# Tuning a minibinder against an exonuclease domain-containing protein

How do you cover exposed aromatic and aliphatic side chains when they sit among charges, hydroxyls and backbone groups that would happily stay in water? That was the problem at this site on an exonuclease domain-containing protein from Pseudomonadota, approached here with a ranked series of variants of an 85-residue helical minibinder. Every structure and binding outcome below was computed rather than measured.

The target, possibly a single domain of the protein: MPFIIDVEASGFGRGSYPIEVGFARPDGSVFSCLIKPEPDWEHWDESAEQVHGIPRTTLFEEGCCVREVAQKLNEELKGEVVYTDSWGFDSTWLSLLFYHAGLAQLFRLETLSKLLSEKQIAIWGKVKQQVTLDLEIDRHRAGPDARMLQRTFEVTALASS

The starting binder: EPTATAEELRIFARNILALIEERREKLEKQKAALAAGDFELAELYQDKPESTTRLQIKGFGRRFAEAVSFGLPVDTDLYNRLANQ

The two are predicted to dock like this:
Amino acid sequence: MPFIIDVEASGFGRGSYPIEVGFARPDGSVFSCLIKPEPDWEHWDESAEQVHGIPRTTLFEEGCCVREVAQKLNEELKGEVVYTDSWGFDSTWLSLLFYHAGLAQLFRLETLSKLLSEKQIAIWGKVKQQVTLDLEIDRHRAGPDARMLQRTFEVTALASS
Amino acid sequence: EPTATAEELRIFARNILALIEERREKLEKQKAALAAGDFELAELYQDKPESTTRLQIKGFGRRFAEAVSFGLPVDTDLYNRLANQ
Repeated sequence: MPFIIDVEASGFGRGSYPIEVGFARPDGSVFSCLIKPEPDWEHWDESAEQVHGIPRTTLFEEGCCVREVAQKLNEELKGEVVYTDSWGFDSTWLSLLFYHAGLAQLFRLETLSKLLSEKQIAIWGKVKQQVTLDLEIDRHRAGPDARMLQRTFEVTALASS
Repeated sequence: EPTATAEELRIFARNILALIEERREKLEKQKAALAAGDFELAELYQDKPESTTRLQIKGFGRRFAEAVSFGLPVDTDLYNRLANQ
């Protein structure tokens, strides 16, 4: 299966930053980590909080610093092509993460749709909905969402073959 | 001690060049969608003005300068390609 990454953020506006990163490995296992905001990361969109359910204070209490997060991503993903369903936003937030960490991003980010056949695209929405129910995912969190996307790819690939 | 090896700097540089090409492709598709009046499709190809490319090139420059200061065998051709972006 492909590596799939998902990033949750403080919002979608100017100055937004990553608050959680998660990825699904080819074997279906997941990694996720909250990200402690850098001192100048002050953006906060309350409507985004309504979706992901993570108070900003939780990021300071439980989050890993940007360097630790970036090191983990490089350790696991170095040399890999990693897929996302939100390339424009995720590439921006990951670039911000690595820039503040002072580290090189050693993996390539690609849009998940490049892996999908026309048949997979046609059924994607319905299968994604069913996979979300089957995995009992009730929350918008980066790790579970990355796994949900990976499982949706797997099911749609089997259904389209 | 430097934060990246010479090999890691080459990987980083190649990944940035791939990012630049992907952005160029998305901008071309966005222009085509706008010309066709497909504003919903154009939004899917939107590239942000404060975009990732500037941050990546800046980060690379810092890692490259660090590597030079430690005497690592850096690839100046890749540096020059990125500097001309």

Each variant was made from the best design so far and compared with it. All mutations are in the binder.

## E22T

In helix 1, binder E22 lay against target W87 and formed a salt bridge with K114, but also sat near the target's E110. What E22T produced was tighter predicted binding, and it was carried forward.

The threonine kept the tryptophan contact while shedding both charge interactions. Relieving the repulsion between glutamates was probably worth more than the salt bridge.

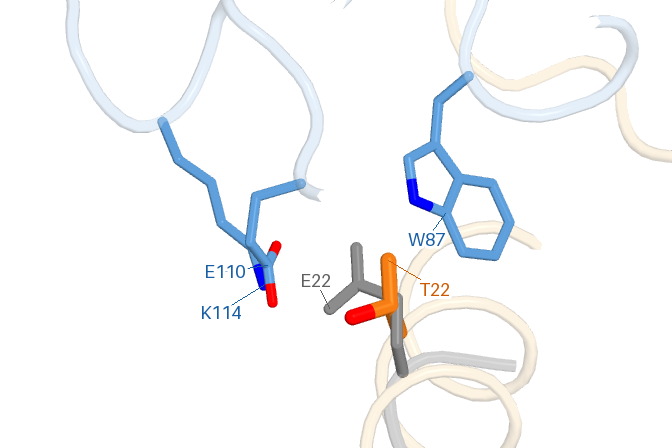
E22T beside target W87, E110 and K114, with the old side chain in gray, the new one in orange and target residues in blue. Throughout, dashed lines are the polar contacts of just the one model drawn; the text goes by what most predictions agree on, which may be fewer bonds.

## L19S

One turn earlier, binder L19 also leaned on target W87. If I had to sum up the prediction for L19S in a word, it'd be better, so it joined E22T.

Serine still touched the tryptophan, while binder Q56 lost its packing against target S95 and its hydrogen bond to Q105. These contacts don't explain the gain.

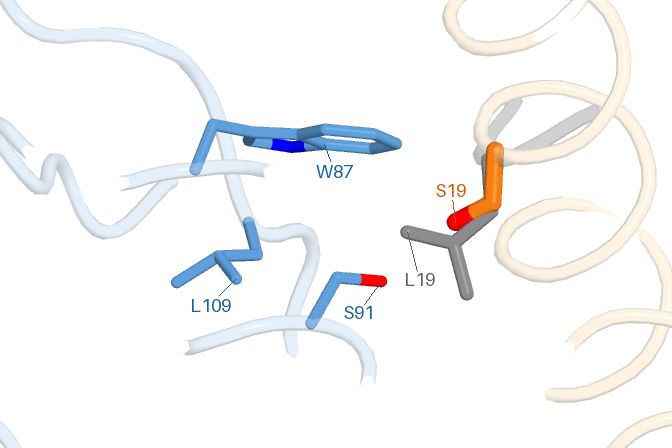
L19S with target W87, S91 and L109.

## N15T

Binder N15, in helix 1, hydrogen-bonded to the backbone of target Q105 and F107 and rested against R108. With N15T in place, the best design so far was roughly matched as a predicted binder, and asparagine stayed.

Threonine retained the bond to target F107 and packed against Q105, while binder K48 picked up target G88. The new contacts may have offset the lost ones.

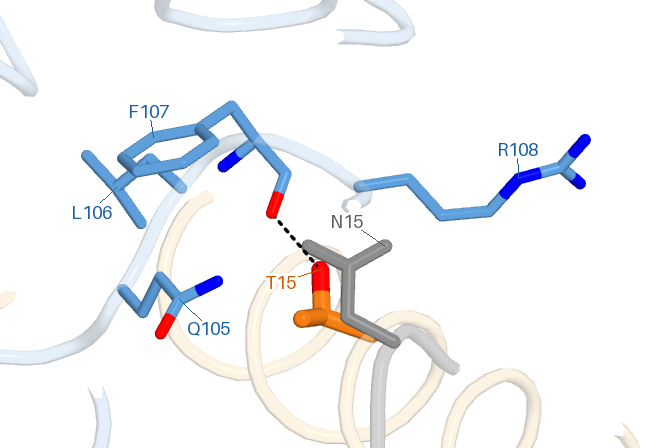
N15T alongside target Q105, L106, F107 and R108.

## L55E/K58L

In helix 3, binder L55 nestled among target S95, L96 and Y99, and binder K58 both touched and hydrogen-bonded to that tyrosine. L55E/K58L produced far weaker predicted binding and was dropped.

The binder could not be placed reliably, leaving no new contacts to read. Either burying a charge or losing the lysine's hydrogen bond could have hurt, and this pair couldn't separate them.

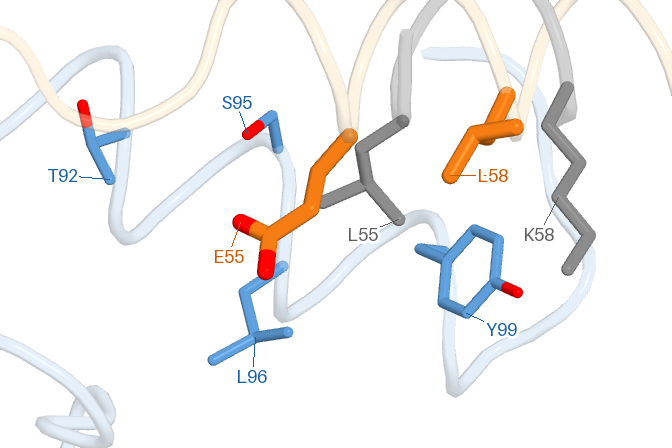
L55E/K58L with target T92, S95, L96 and Y99.

## L55E/K58R

This variant again replaced the leucine facing target S95, L96 and Y99, but turned the lysine beside Y99 into arginine. The short verdict on L55E/K58R was far worse predicted binding, so neither mutation was kept.

Again, no trustworthy arrangement emerged. Arginine preserves positive charge and can donate hydrogen bonds, which shifted suspicion toward the glutamate.

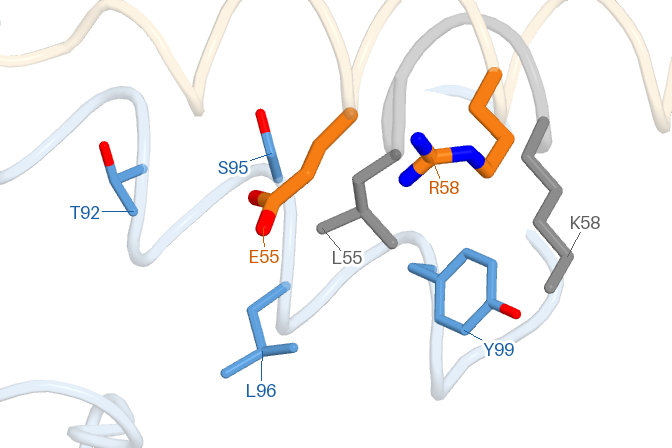
L55E/K58R with target T92, S95, L96 and Y99.

## L55E

Here only the leucine on the target's S95, L96 and Y99 patch changed. With L55E alone, the best design so far remained the better predicted binder by a wide margin.

The placement was again unreliable, showing that this mutation was enough without any change at binder position 58. The likely reason is that a carboxylate pays heavily to shed water and recovers little against a leucine and an aromatic ring.

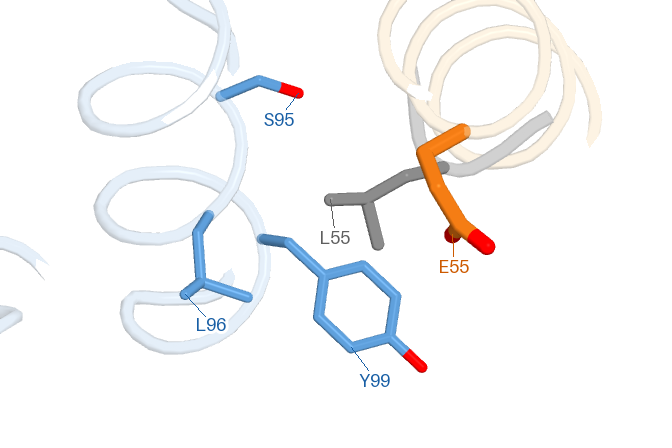
L55E with target S95, L96 and Y99.

## K26M/K48A

Binder K26, in helix 1, lay against target W87, while binder K48, in the loop before helix 3, had no consistent partner. What K26M/K48A produced was much tighter predicted binding, and both were carried forward.

Methionine reached target T111 as well as W87, and alanine settled against target G88. Binder T22 gained a hydrogen bond to target K114 and binder Q46 met target F89, although binder S19 slipped off the tryptophan. Replacing charged, flexible lysines with nonpolar groups plausibly made this region easier to bury, but neither mutation can take the credit alone.

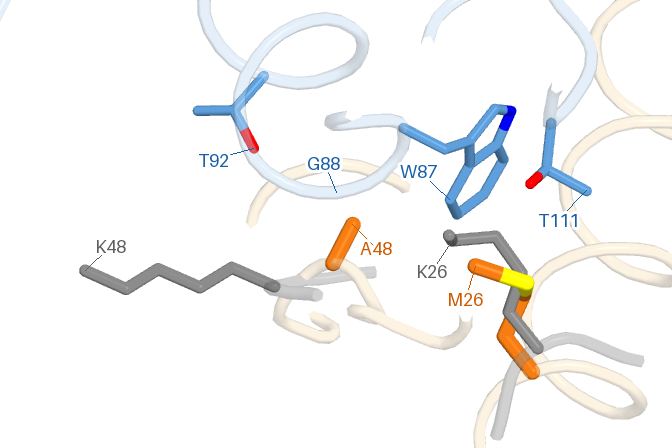
K26M/K48A near target W87, G88, T92 and T111, with the old binder laid onto the new pose.

## T52Q/L55Y

In helix 3, binder T52 touched and hydrogen-bonded to target T92, a turn away from the leucine on target S95, L96 and Y99. In a word, the prediction for T52Q/L55Y was worse, and the pair was set aside.

Glutamine touched target W87, S91 and T92 without the hydrogen bond, and tyrosine kept the leucine's partners. Nearby, binder A48 traded target G88 for F89. The larger side chains may have disturbed the fit, so touching more residues was no guarantee of improvement.

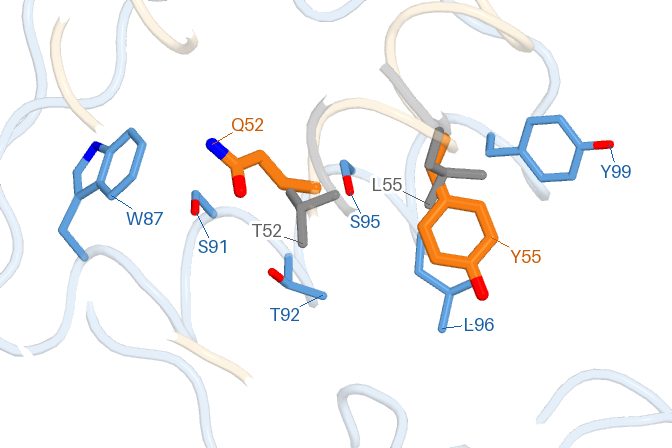
T52Q/L55Y with target W87, S91, T92, S95, L96 and Y99.

## S19N/R63L

Binder S19 now only grazed target W87 and S91. Binder R63, in helix 3, lay on target G102 and L103 and hydrogen-bonded to the glycine's backbone. With S19N/R63L, the best design so far was about equalled in predicted binding and kept its place.

Asparagine contacted target W87, and leucine covered target L103 and A104. Binder R62 gained a hydrogen bond to the backbone of target Y99, while binder E8 lost its salt bridge to target K78. Gains and losses may have cancelled.

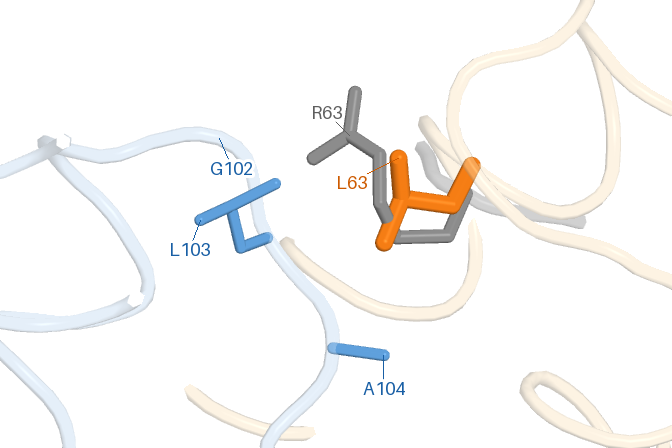
R63L with target G102, L103 and A104.

## L44Y

Binder L44, in helix 2, sat against target S113 and I121. L44Y left predicted binding essentially unaltered and was not adopted.

Tyrosine touched target S113 and hydrogen-bonded to its backbone, but the I121 contact went, as did the bond between binder T22 and target K114. It looked like an even trade.

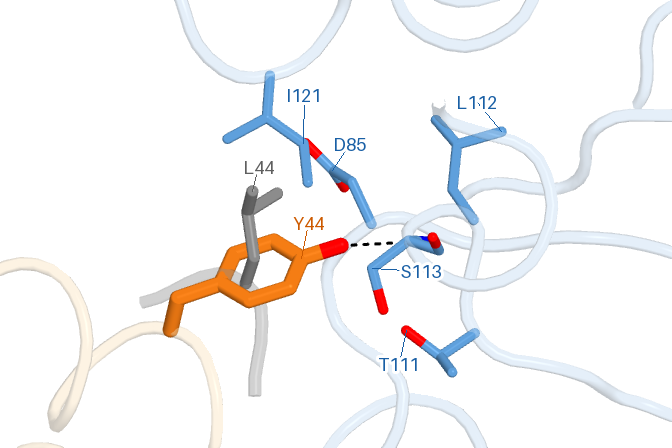
L44Y among target D85, T111, L112, S113 and I121.

## M26L/R63L

Binder M26 covered target W87 and T111, and binder R63 still held the target loop at G102 and L103. My one word for the computed result of M26L/R63L would be better, and this became the best design so far.

Binder L26 kept the methionine's partners, while L63 lay on target L103 and A104. Binder R62 again bonded to the backbone of target Y99, binder E8 lost its salt bridge, and binder T22 met target E110. Leucine may fill the space beside the tryptophan with less loss of flexibility than methionine. Still, neither mutation was tested alone, and S19N could have masked an earlier benefit from R63L.

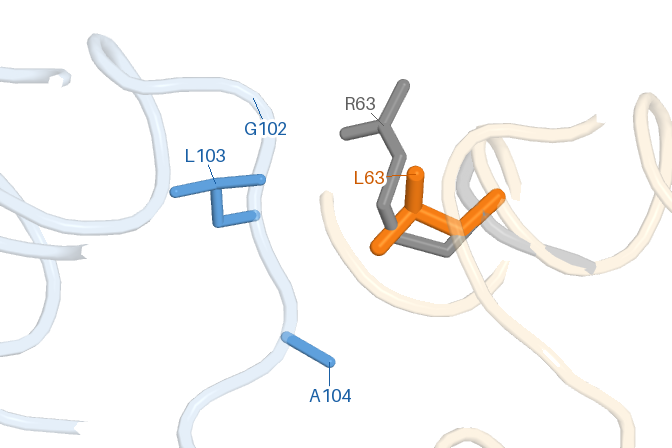
R63L against the target loop of G102, L103 and A104.

## L44F/A48Y

Binder L44 now touched target D85 and S113, and binder A48 sat on target G88. What L44F/A48Y produced was weaker modelled binding, so it went no further.

Phenylalanine contacted target S113 and I121, but tyrosine only skimmed G88 and F89. Binder Q46 lost both its backbone hydrogen bond with target G88 and its contact with F89. I suspect that added bulk pried the loop away, though either mutation could have contributed.

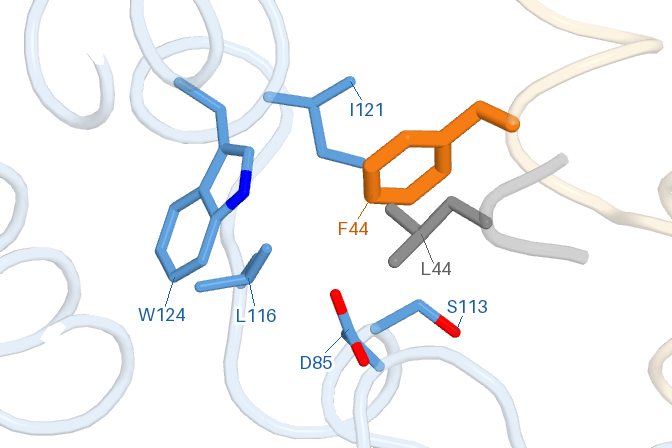
L44F with target D85, S113, L116, I121 and W124.

## N15D

Binder N15 was still bonded to the backbone of target Q105 and F107, and touching R108. Summed up in a word, the prediction for N15D was neutral, and asparagine was retained.

Aspartate kept only the target R108 contact, while binder E8 regained its salt bridge with target K78. A negative charge near arginine may have compensated for the missing hydrogen bonds.

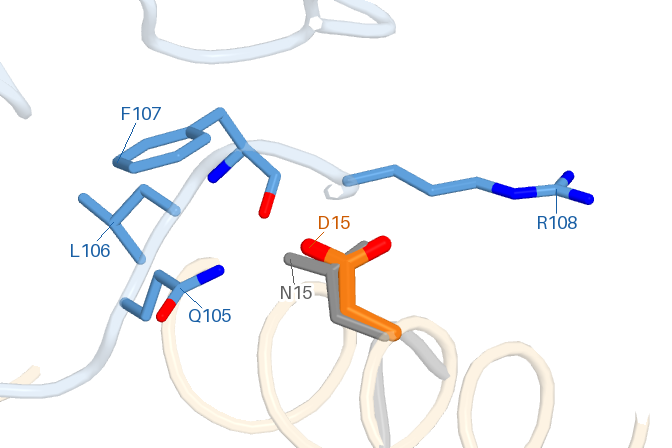
N15D alongside target Q105, L106, F107 and R108.

## I11Q

Binder I11, in helix 1, rested on target L106. Once I11Q went in, the best design so far was about matched in expected binding, so isoleucine stayed.

Glutamine touched the same leucine, and the salt bridge from binder E8 to target K78 reappeared. Perhaps its methylenes supplied the packing while its amide stayed in water.

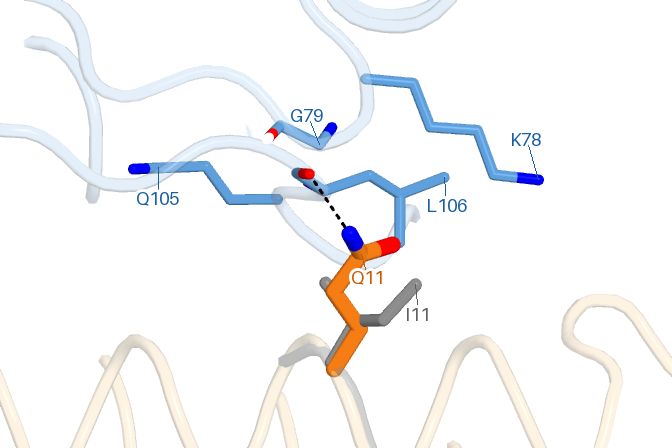
I11Q with target K78, G79, Q105 and L106.

## L55A/Q56A

Binder L55 spanned target S95, L96 and Y99, and its helix 3 neighbor Q56 hydrogen-bonded to that serine. L55A/Q56A gave weaker predicted binding and was discarded.

Binder A55 reached only target S95, which A56 hardly brushed. The hydrogen bonds from binder Q46 to target G88 and from binder T52 to target T92 also disappeared. Trimming both side chains probably loosened the helix's seating, with the blame impossible to divide.

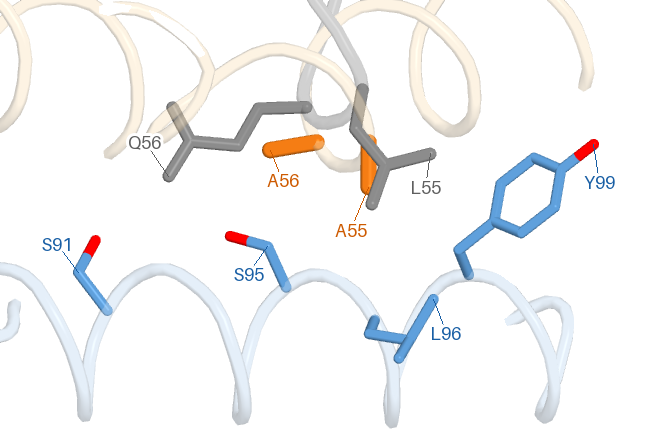
L55A/Q56A with target S91, S95, L96 and Y99.

## E43K

Binder E43, in helix 2, made only glancing contact with target D85. The word for E43K's predicted effect was neutral, and it was not kept.

Lysine found no lasting partner, suggesting that this position was too peripheral for a charge reversal to matter.

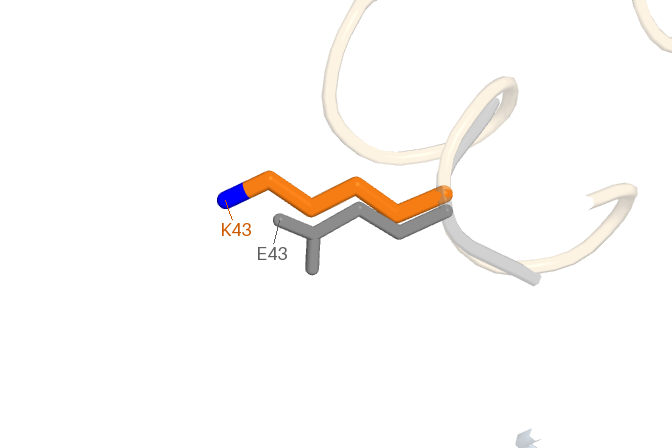
E43K, with no target residue close enough to be drawn.

## L19S/E22T/K26L/K48A/R63L

The overall best design came from the M26L/R63L variant and carried these mutations relative to the start. It was predicted to bind far better than the starting binder, with a confidently modelled interface.

Its sequence: EPTATAEELRIFARNILASIETRRELLEKQKAALAAGDFELAELYQDAPESTTRLQIKGFGRLFAEAVSFGLPVDTDLYNRLANQ

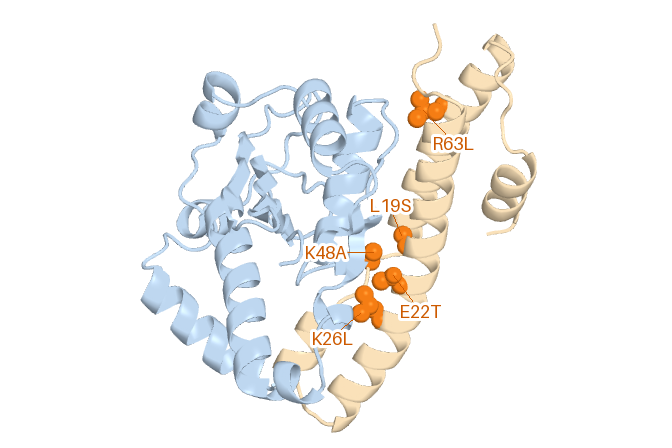
The whole final complex, with the target in pale blue, the binder in pale orange and side chains that differ from the start as orange spheres.

## What this target wants from a binder

The predictions favored leucine at binder position 55, against target L96 and Y99. Glutamate there was severely disfavored, and pairs containing tyrosine or alanine also lost ground. Around it, the best design kept hydrogen bonds from binder T52 to target T92, binder Q56 to target S95, and binder K58 and R62 to target Y99.

Near target W87, the favored binder residues were uncharged: leucine at 26, and small polar side chains at 19 and 22. Alanine at binder 48 accompanied a close approach to target G88, with binder Q46 bonding backbone to backbone. Leucine at binder 63 fitted target L103 and A104, while binder positions 11, 15, 43 and 44 tolerated the single mutations tried.

On these predictions, I'd avoid a carboxylate on the target's L96 and Y99 patch or beside its E110, lysines at both binder positions 26 and 48, and bulky aromatics at binder positions 44 and 48 together.